Fitting a nanobody to the helices and loops of RecX

The site considered here on the regulatory protein RecX from Chthonomonas poses a problem of mixed chemistry. Leucines, alanines and aromatic rings lie among arginines and aspartates, on helices joined by short loops. A binder has to cover the nonpolar surface without leaving nearby charges and backbone groups stripped of water and short of partners.

The target sequence is: MDEERLKTARAIALRALARSACSQAQIERRLAKHGCPDDIIAQVIEELKARGWLDDARFAQDWVADRADRKRYGRRRLVEELKARGLTQDLLETTLPPLDPEAELQRARAAVARRWPPGSLAHLEGEALLAEKRRCAAFLARRGFDNTIIKKVLEELTSK

The starting binder is a 122-residue nanobody: QVQLVESGGGSVQPGGSLRLSCVVSGYTFSDLIMGWFRQVPGKGLEWVSGIIPEIGETYYADSVKGRFTISQDNAKNTVYLQMNSLKPEDTAMYYCAARTRGSGSASGYDYWGKGTQVTVSS

Residues are numbered sequentially along each chain, with no antibody numbering scheme. All structures and binding outcomes here come from prediction, and none has been measured. Each round edits the binder and compares the result with the baseline, the best design up to that point.

Round 1 makes E57Y/Y59E/R99L/G102W. In CDR2, E57 grazes target A11, and Y59 rests on target R15 and A18. In CDR3, R99 hydrogen-bonds to the backbone of target L17 and S20, and G102 to that of target G52. Relative to the baseline, the edits weaken the predicted association, and they are dropped. The variant cannot be placed reliably on the target. Removing a ring and a hydrogen-bond donor while adding bulk offers several possible causes, which this round cannot separate.

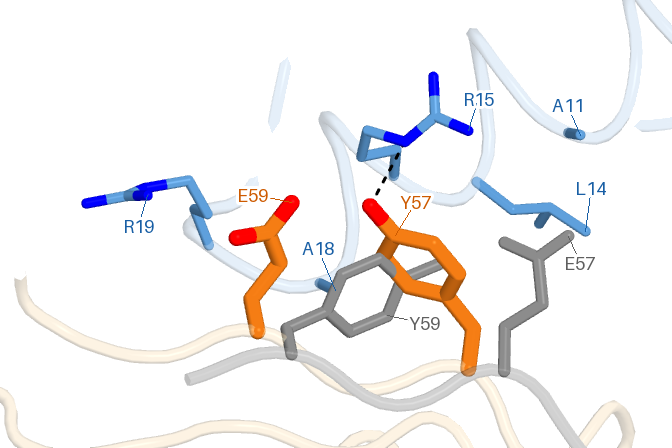
Y59E and E57Y beside target A11, R15 and A18, with old side chains in gray, new ones in orange and target residues in blue. Throughout, dashed lines are the polar contacts of just the one model drawn; the text counts only contacts that most of the models share.

Round 2 makes I55S/R101H/G102S/G104D. I55 of CDR2 lies against target L14. R101 bonds to the backbone of target R51 and covers target G52 and W53, while the backbones of G102 and G104 bond to target G52 and D62, respectively. This variant is predicted to bind less avidly than the baseline and is set aside. Again no dependable pose emerges. Placing an aspartate near target D62 may contribute, but so may any of the other edits.

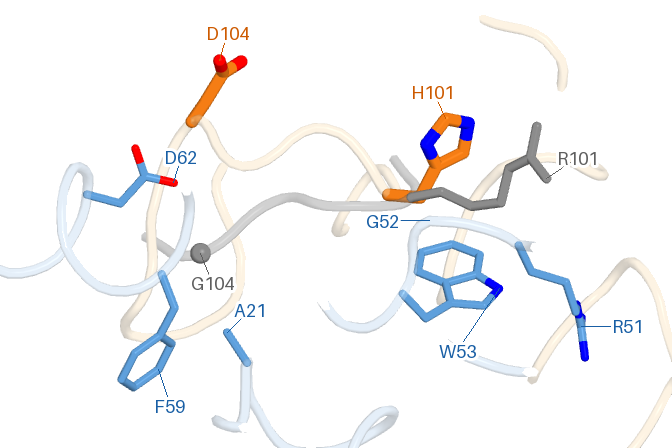
R101H and G104D near target R51, G52, W53 and D62.

Round 3 makes G104F alone, at the CDR3 glycine whose backbone bonds to target D62. Predicted binding is judged equivalent to that of the baseline, which stays. The phenylalanine touches target A21, W53, L54, D55, R58, F59 and D62, but the backbone bond disappears. The added packing may only make up for that loss.

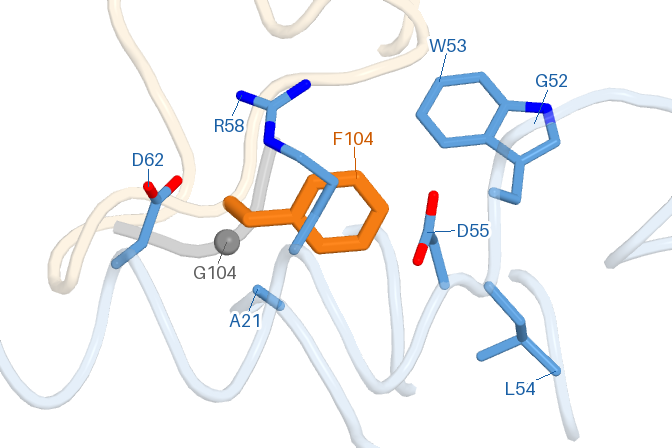
G104F among target A21, W53, L54, R58 and D62.

Round 4 makes R99K, replacing the arginine that bonds to the backbone of target L17 and S20 and leans on target A21. With lysine here, the binder is expected to track the baseline closely, and the edit is not kept. K99 preserves both bonds but leaves A21. Backbone carbonyls can accept hydrogen bonds from either basic side chain, which may explain the tolerance.

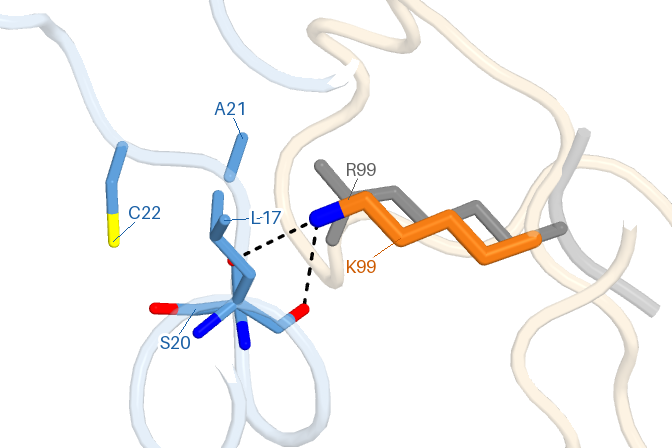
R99K beside target L17, S20 and A21.

Round 5 makes E54D in CDR2, where the glutamate forms a salt bridge with target R51. The edit strengthens the predicted association, and this variant becomes the baseline. D54 makes the same bridge, so the contacts alone do not explain the gain. One possibility is that the shorter side chain gives up less freedom of movement when it pairs.

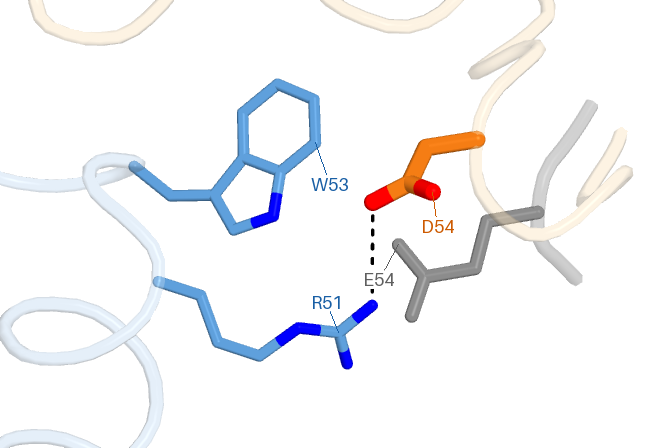
E54D near target R51 and W53.

Round 6 makes G104F with D54 now present, the glycine still bonding to target D62. The variant is predicted to bind less avidly than the baseline, so glycine stays. F104 covers the same patch as before and this time keeps the backbone bond, while binder R99 gains contact with target A21. However, binder T100 and R101 lose hydrogen bonds to target R58, and binder Y60 loses one to target R15. Fitting the ring may disturb the rest of the interface.

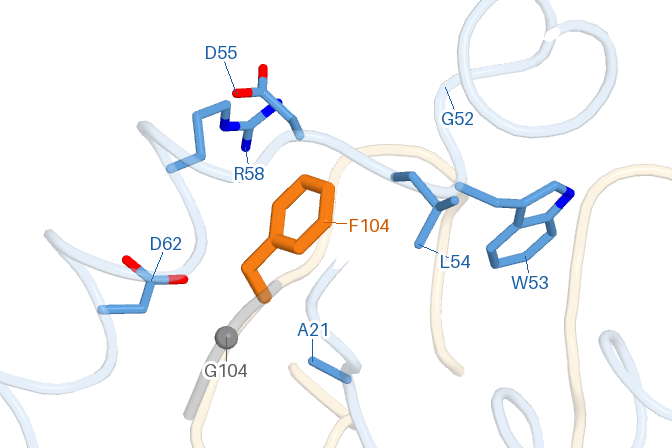
G104F near target W53, D55, R58 and D62.

Round 7 makes G102V, at the glycine that pairs backbone to backbone with target G52. Its predicted binding comes out level with the baseline, which is retained. Valine keeps the pairing and adds contacts with target W53, L54, D55 and F59. Elsewhere, binder E57 gains a salt bridge with target R15, while binder I52 and Y59 lose some packing. These changes plausibly cancel.

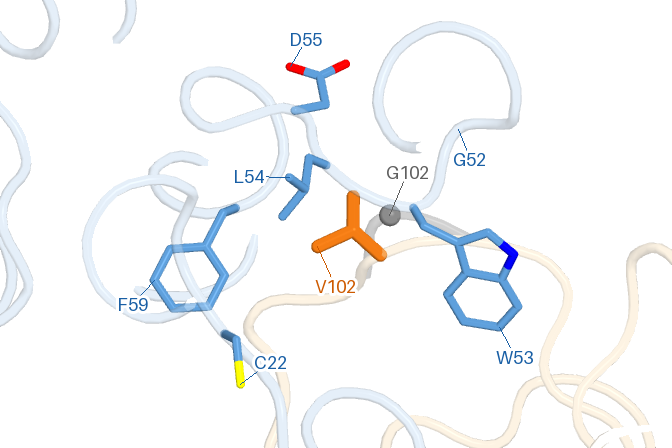
G102V beside target G52, W53, L54, D55 and F59.

Round 8 makes G102E at the same backbone pairing with target G52. Carrying this edit, the binder is expected to underperform the baseline, and it is discarded. No reliable pose is found. Since valine fits, glycine is evidently not essential. More probably, a longer, charged side chain is ill suited to a largely nonpolar spot that also borders target D55.

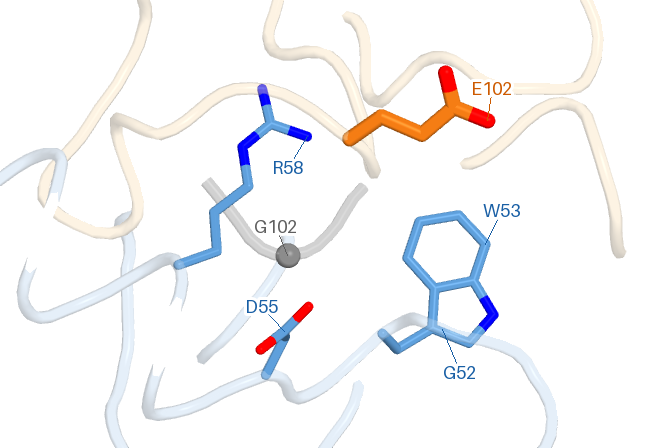
G102E, laid onto the earlier design's pose, near target G52, W53, D55 and R58.

Round 9 makes I52Y in CDR2, where the isoleucine sits against target L14, A18 and W53. The edit greatly strengthens the predicted association and joins D54 in the baseline. Tyrosine keeps all three contacts and adds hydrogen bonds to the backbone of target L14 and A18. Framework W47 of the binder now also touches and bonds to target A18, although binder I33 and Y59 leave that residue and binder T100 loses its bond to target R58. The likely advantage is that one side chain both covers nonpolar surface and supplies a polar partner to the helix backbone.

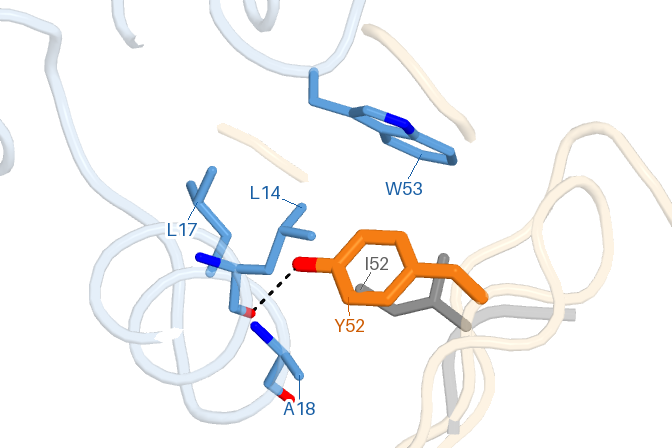
I52Y against target L14, A18 and W53.

Round 10 makes Y52Q/R99Y/S103A/D110N. Y52 holds target L14, A18 and W53, and R99 bonds to the backbone of target L17 and S20. S103 only brushes target R58 and D62, and D110 has no lasting contact. The variant is predicted to bind about as well as the baseline and is not adopted. Q52 retains the bond to L14 and the contact with W53, while Y99 keeps both of arginine's bonds and rests on target S20 and A21. A103 and N110 make little or no contact. Binder T100 and R101 bond to target R58, but the binder's own D62 loses a salt bridge with target R15. Preserving hydrogen bonds may matter more than preserving the particular side chains, though compensation among the edits cannot be excluded.

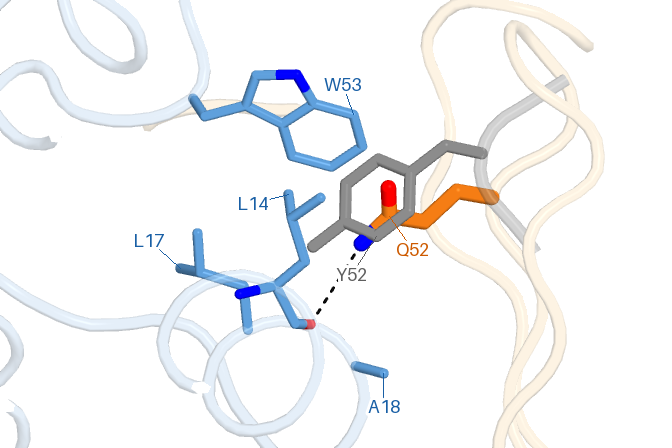
Y52Q beside target L14, A18 and W53.

Round 11 makes S107G in CDR3, where the serine has only faint contact with target A21 and D62. Predicted binding is judged equivalent, and the baseline stands. Glycine is just as loosely engaged, which suggests that the serine hydroxyl contributes little.

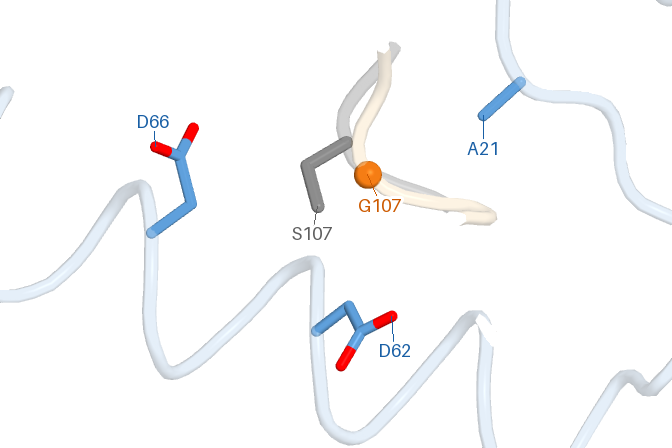
S107G near target A21, D62 and D66.

Round 12 makes Y59E alone, replacing a ring that lies across target A11, L14 and R15. With this edit, the binder is expected to fall far short of the baseline, so tyrosine stays. E59 still touches L14 and R15 but loses A11, and binder E57 picks up contact with L14. No new salt bridge forms, despite the neighboring arginine. This helix face appears to suit a broad ring much better than a carboxylate, and the same edit may have contributed to the result of round 1.

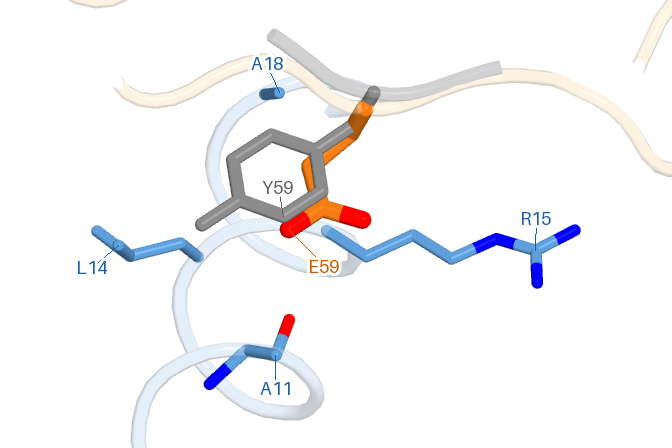
Y59E over target A11, L14 and R15.

Round 13 makes L32V/S103Y/S105Y/Y109A. L32 of CDR1 has no persistent contact, S103 grazes target R58 and D62, and S105 grazes target A21. Y109 lies against target A18 and bonds to its backbone. Together the edits greatly weaken the predicted association, and none is kept. The binder shifts on the target. Y105 meets target D62, but V32, Y103 and A109 make only glancing contacts. Binder I33 and F37 find new packing, while binder W47 loses its hold on target A18 and R19. Losing both the Y109 and W47 contacts around A18 is a plausible cause, although no single edit is isolated.

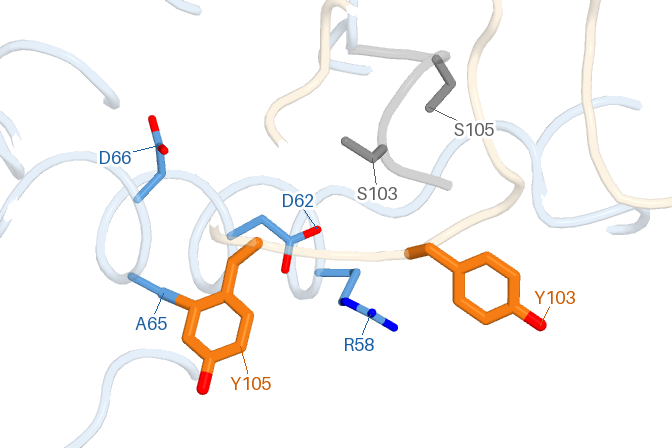
S105Y and S103Y near target R58, D62 and D66, with the old binder laid onto the new pose.

Round 14 makes G104F with both Y52 and D54 present, where the glycine now only skims target A21 and D62. The variant is predicted to bind about as well as the baseline, which remains in place. F104 again spreads over target A21, W53, L54, D55, R58, F59 and D62, and it adds a backbone bond to D62. The contacts do not explain why this brings no gain.

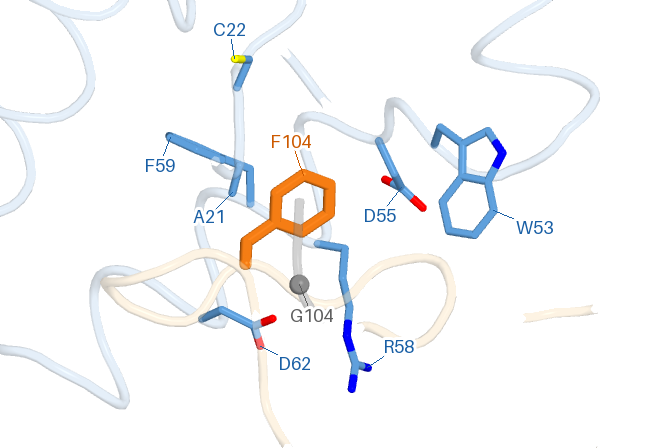
G104F among target A21, W53, R58, F59 and D62.

Round 15 makes A106V in CDR3, where the alanine rests on target F59. Its predicted binding is judged equivalent to the baseline's, and alanine is retained. Valine leaves F59 and only brushes target S20, W63 and R67, while binder I33 gains contact with target A18 and binder R101 a backbone bond to target R58. The loop seems able to adjust at little cost.

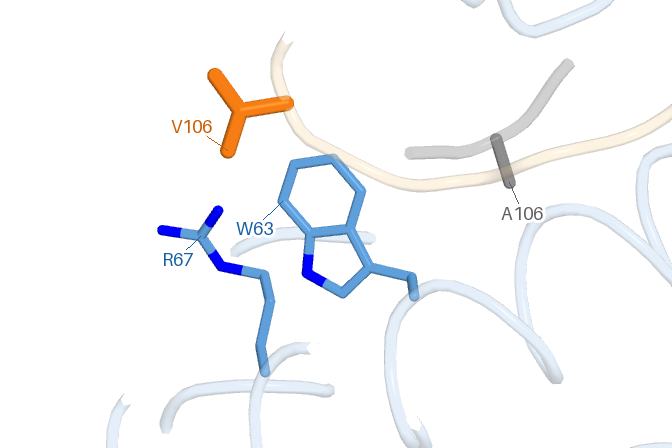
A106V near target W63 and R67, with the old binder laid onto the new pose.

Round 16 makes L32E/I33V/Y52L/Y59R. In CDR1, L32 has no regular contact and I33 lightly meets target A18 and W53. Y52 bonds to the backbone of target L14 and A18, and Y59 covers target A11, L14 and R15. This combination is expected to underperform the baseline by a wide margin and is dropped. It has no reliable pose. Leucine cannot make the side-chain hydrogen bonds that tyrosine and glutamine offer at 52, and R59 would bring a positive charge toward target R15. Either could be costly, but their shares are unknown.

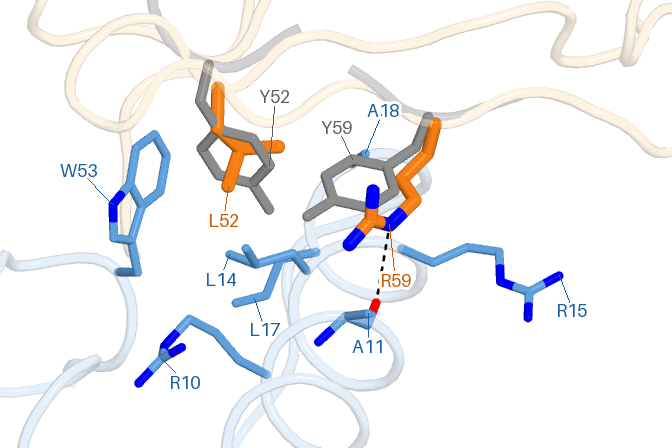
Y52L and Y59R near target A11, L14, R15, A18 and W53.

Round 17 makes I33Q, at the CDR1 isoleucine that lightly meets target A18 and W53. The edit leaves the predicted association essentially unaltered and is not carried forward. Glutamine sits more firmly against both residues but adds no hydrogen bond to the target. The position appears tolerant, with little to gain from this extra contact.

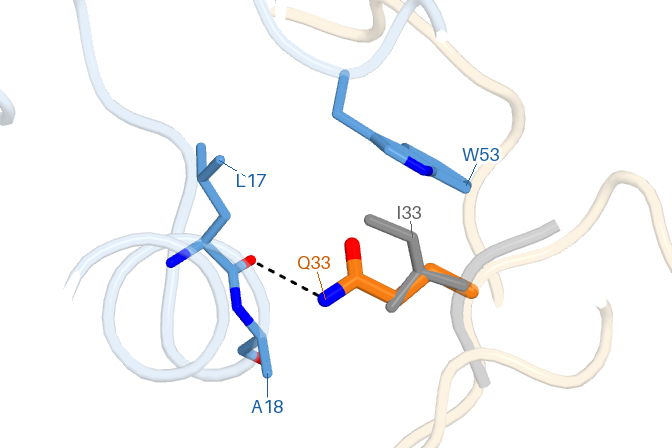
I33Q beside target L17, A18 and W53.

Round 18 makes P53V/T58A/G104F/S107G. P53 and T58 of CDR2 have no sustained target contact, while G104 and S107 each skim target A21 and D62. The variant is predicted to bind more avidly than the baseline and replaces it. V53 and A58 remain off the target. F104 occupies its usual patch and bonds to target D62, G107 now pairs backbone to backbone with target A21, and binder R99 gains contact with target A21 and W53. Neither G104F nor S107G helped alone on this baseline. Glycine may let the loop settle around the ring, but indirect effects of the CDR2 edits are also possible.

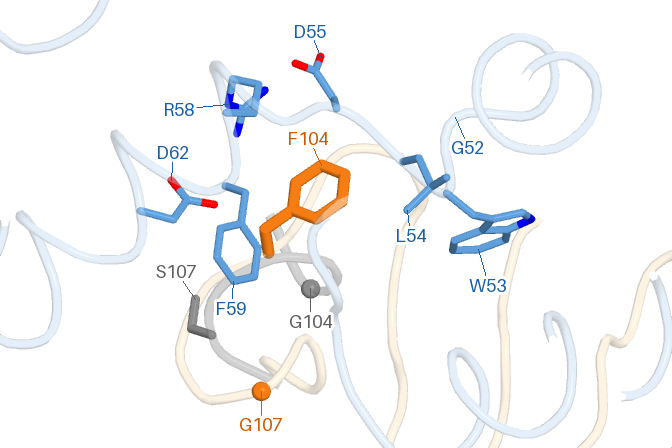
G104F and S107G near target W53, L54, R58, F59 and D62.

The best design overall therefore carries I52Y/P53V/E54D/T58A/G104F/S107G. It is predicted to bind far better than the starting nanobody, with moderate confidence in the modelled interface.

Its sequence is: QVQLVESGGGSVQPGGSLRLSCVVSGYTFSDLIMGWFRQVPGKGLEWVSGIYVDIGEAYYADSVKGRFTISQDNAKNTVYLQMNSLKPEDTAMYYCAARTRGSFSAGGYDYWGKGTQVTVSS

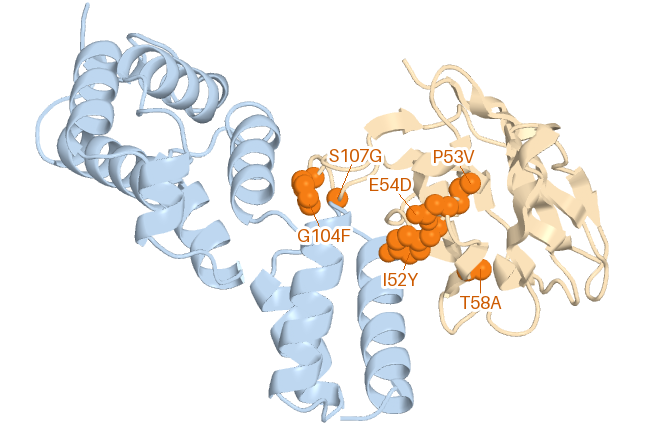
The whole final complex, with the target in pale blue, the binder in pale orange and side chains that differ from the start as orange spheres.

The predictions favor a binder that covers the target helix from A11 to R19 with aromatic side chains and reaches its backbone with hydrogen bonds. The clearest support is for tyrosine at binder position 52, which both packs and bonds, and tyrosine at 59, lying across target A11, L14 and R15. Binder W47 and Y109 complete the hold on target A18, though neither is tested alone. Opposite target R51, aspartate at 54 is preferred to glutamate.

In CDR3, the predictions favor a hydrogen-bond donor at 99 for the target backbone around L17, with arginine or lysine serving equally, and a small uncharged residue at 102 that preserves the pairing with target G52. Phenylalanine at 104 covers the patch around target W53 and F59, but it accompanies a gain only alongside G107, V53 and A58. The edits to avoid are glutamate at 59 or 102 and, less certainly, combinations that remove the hydrogen bonds of Y52 or Y109. Extra contact alone is no guarantee of better predicted binding on this surface.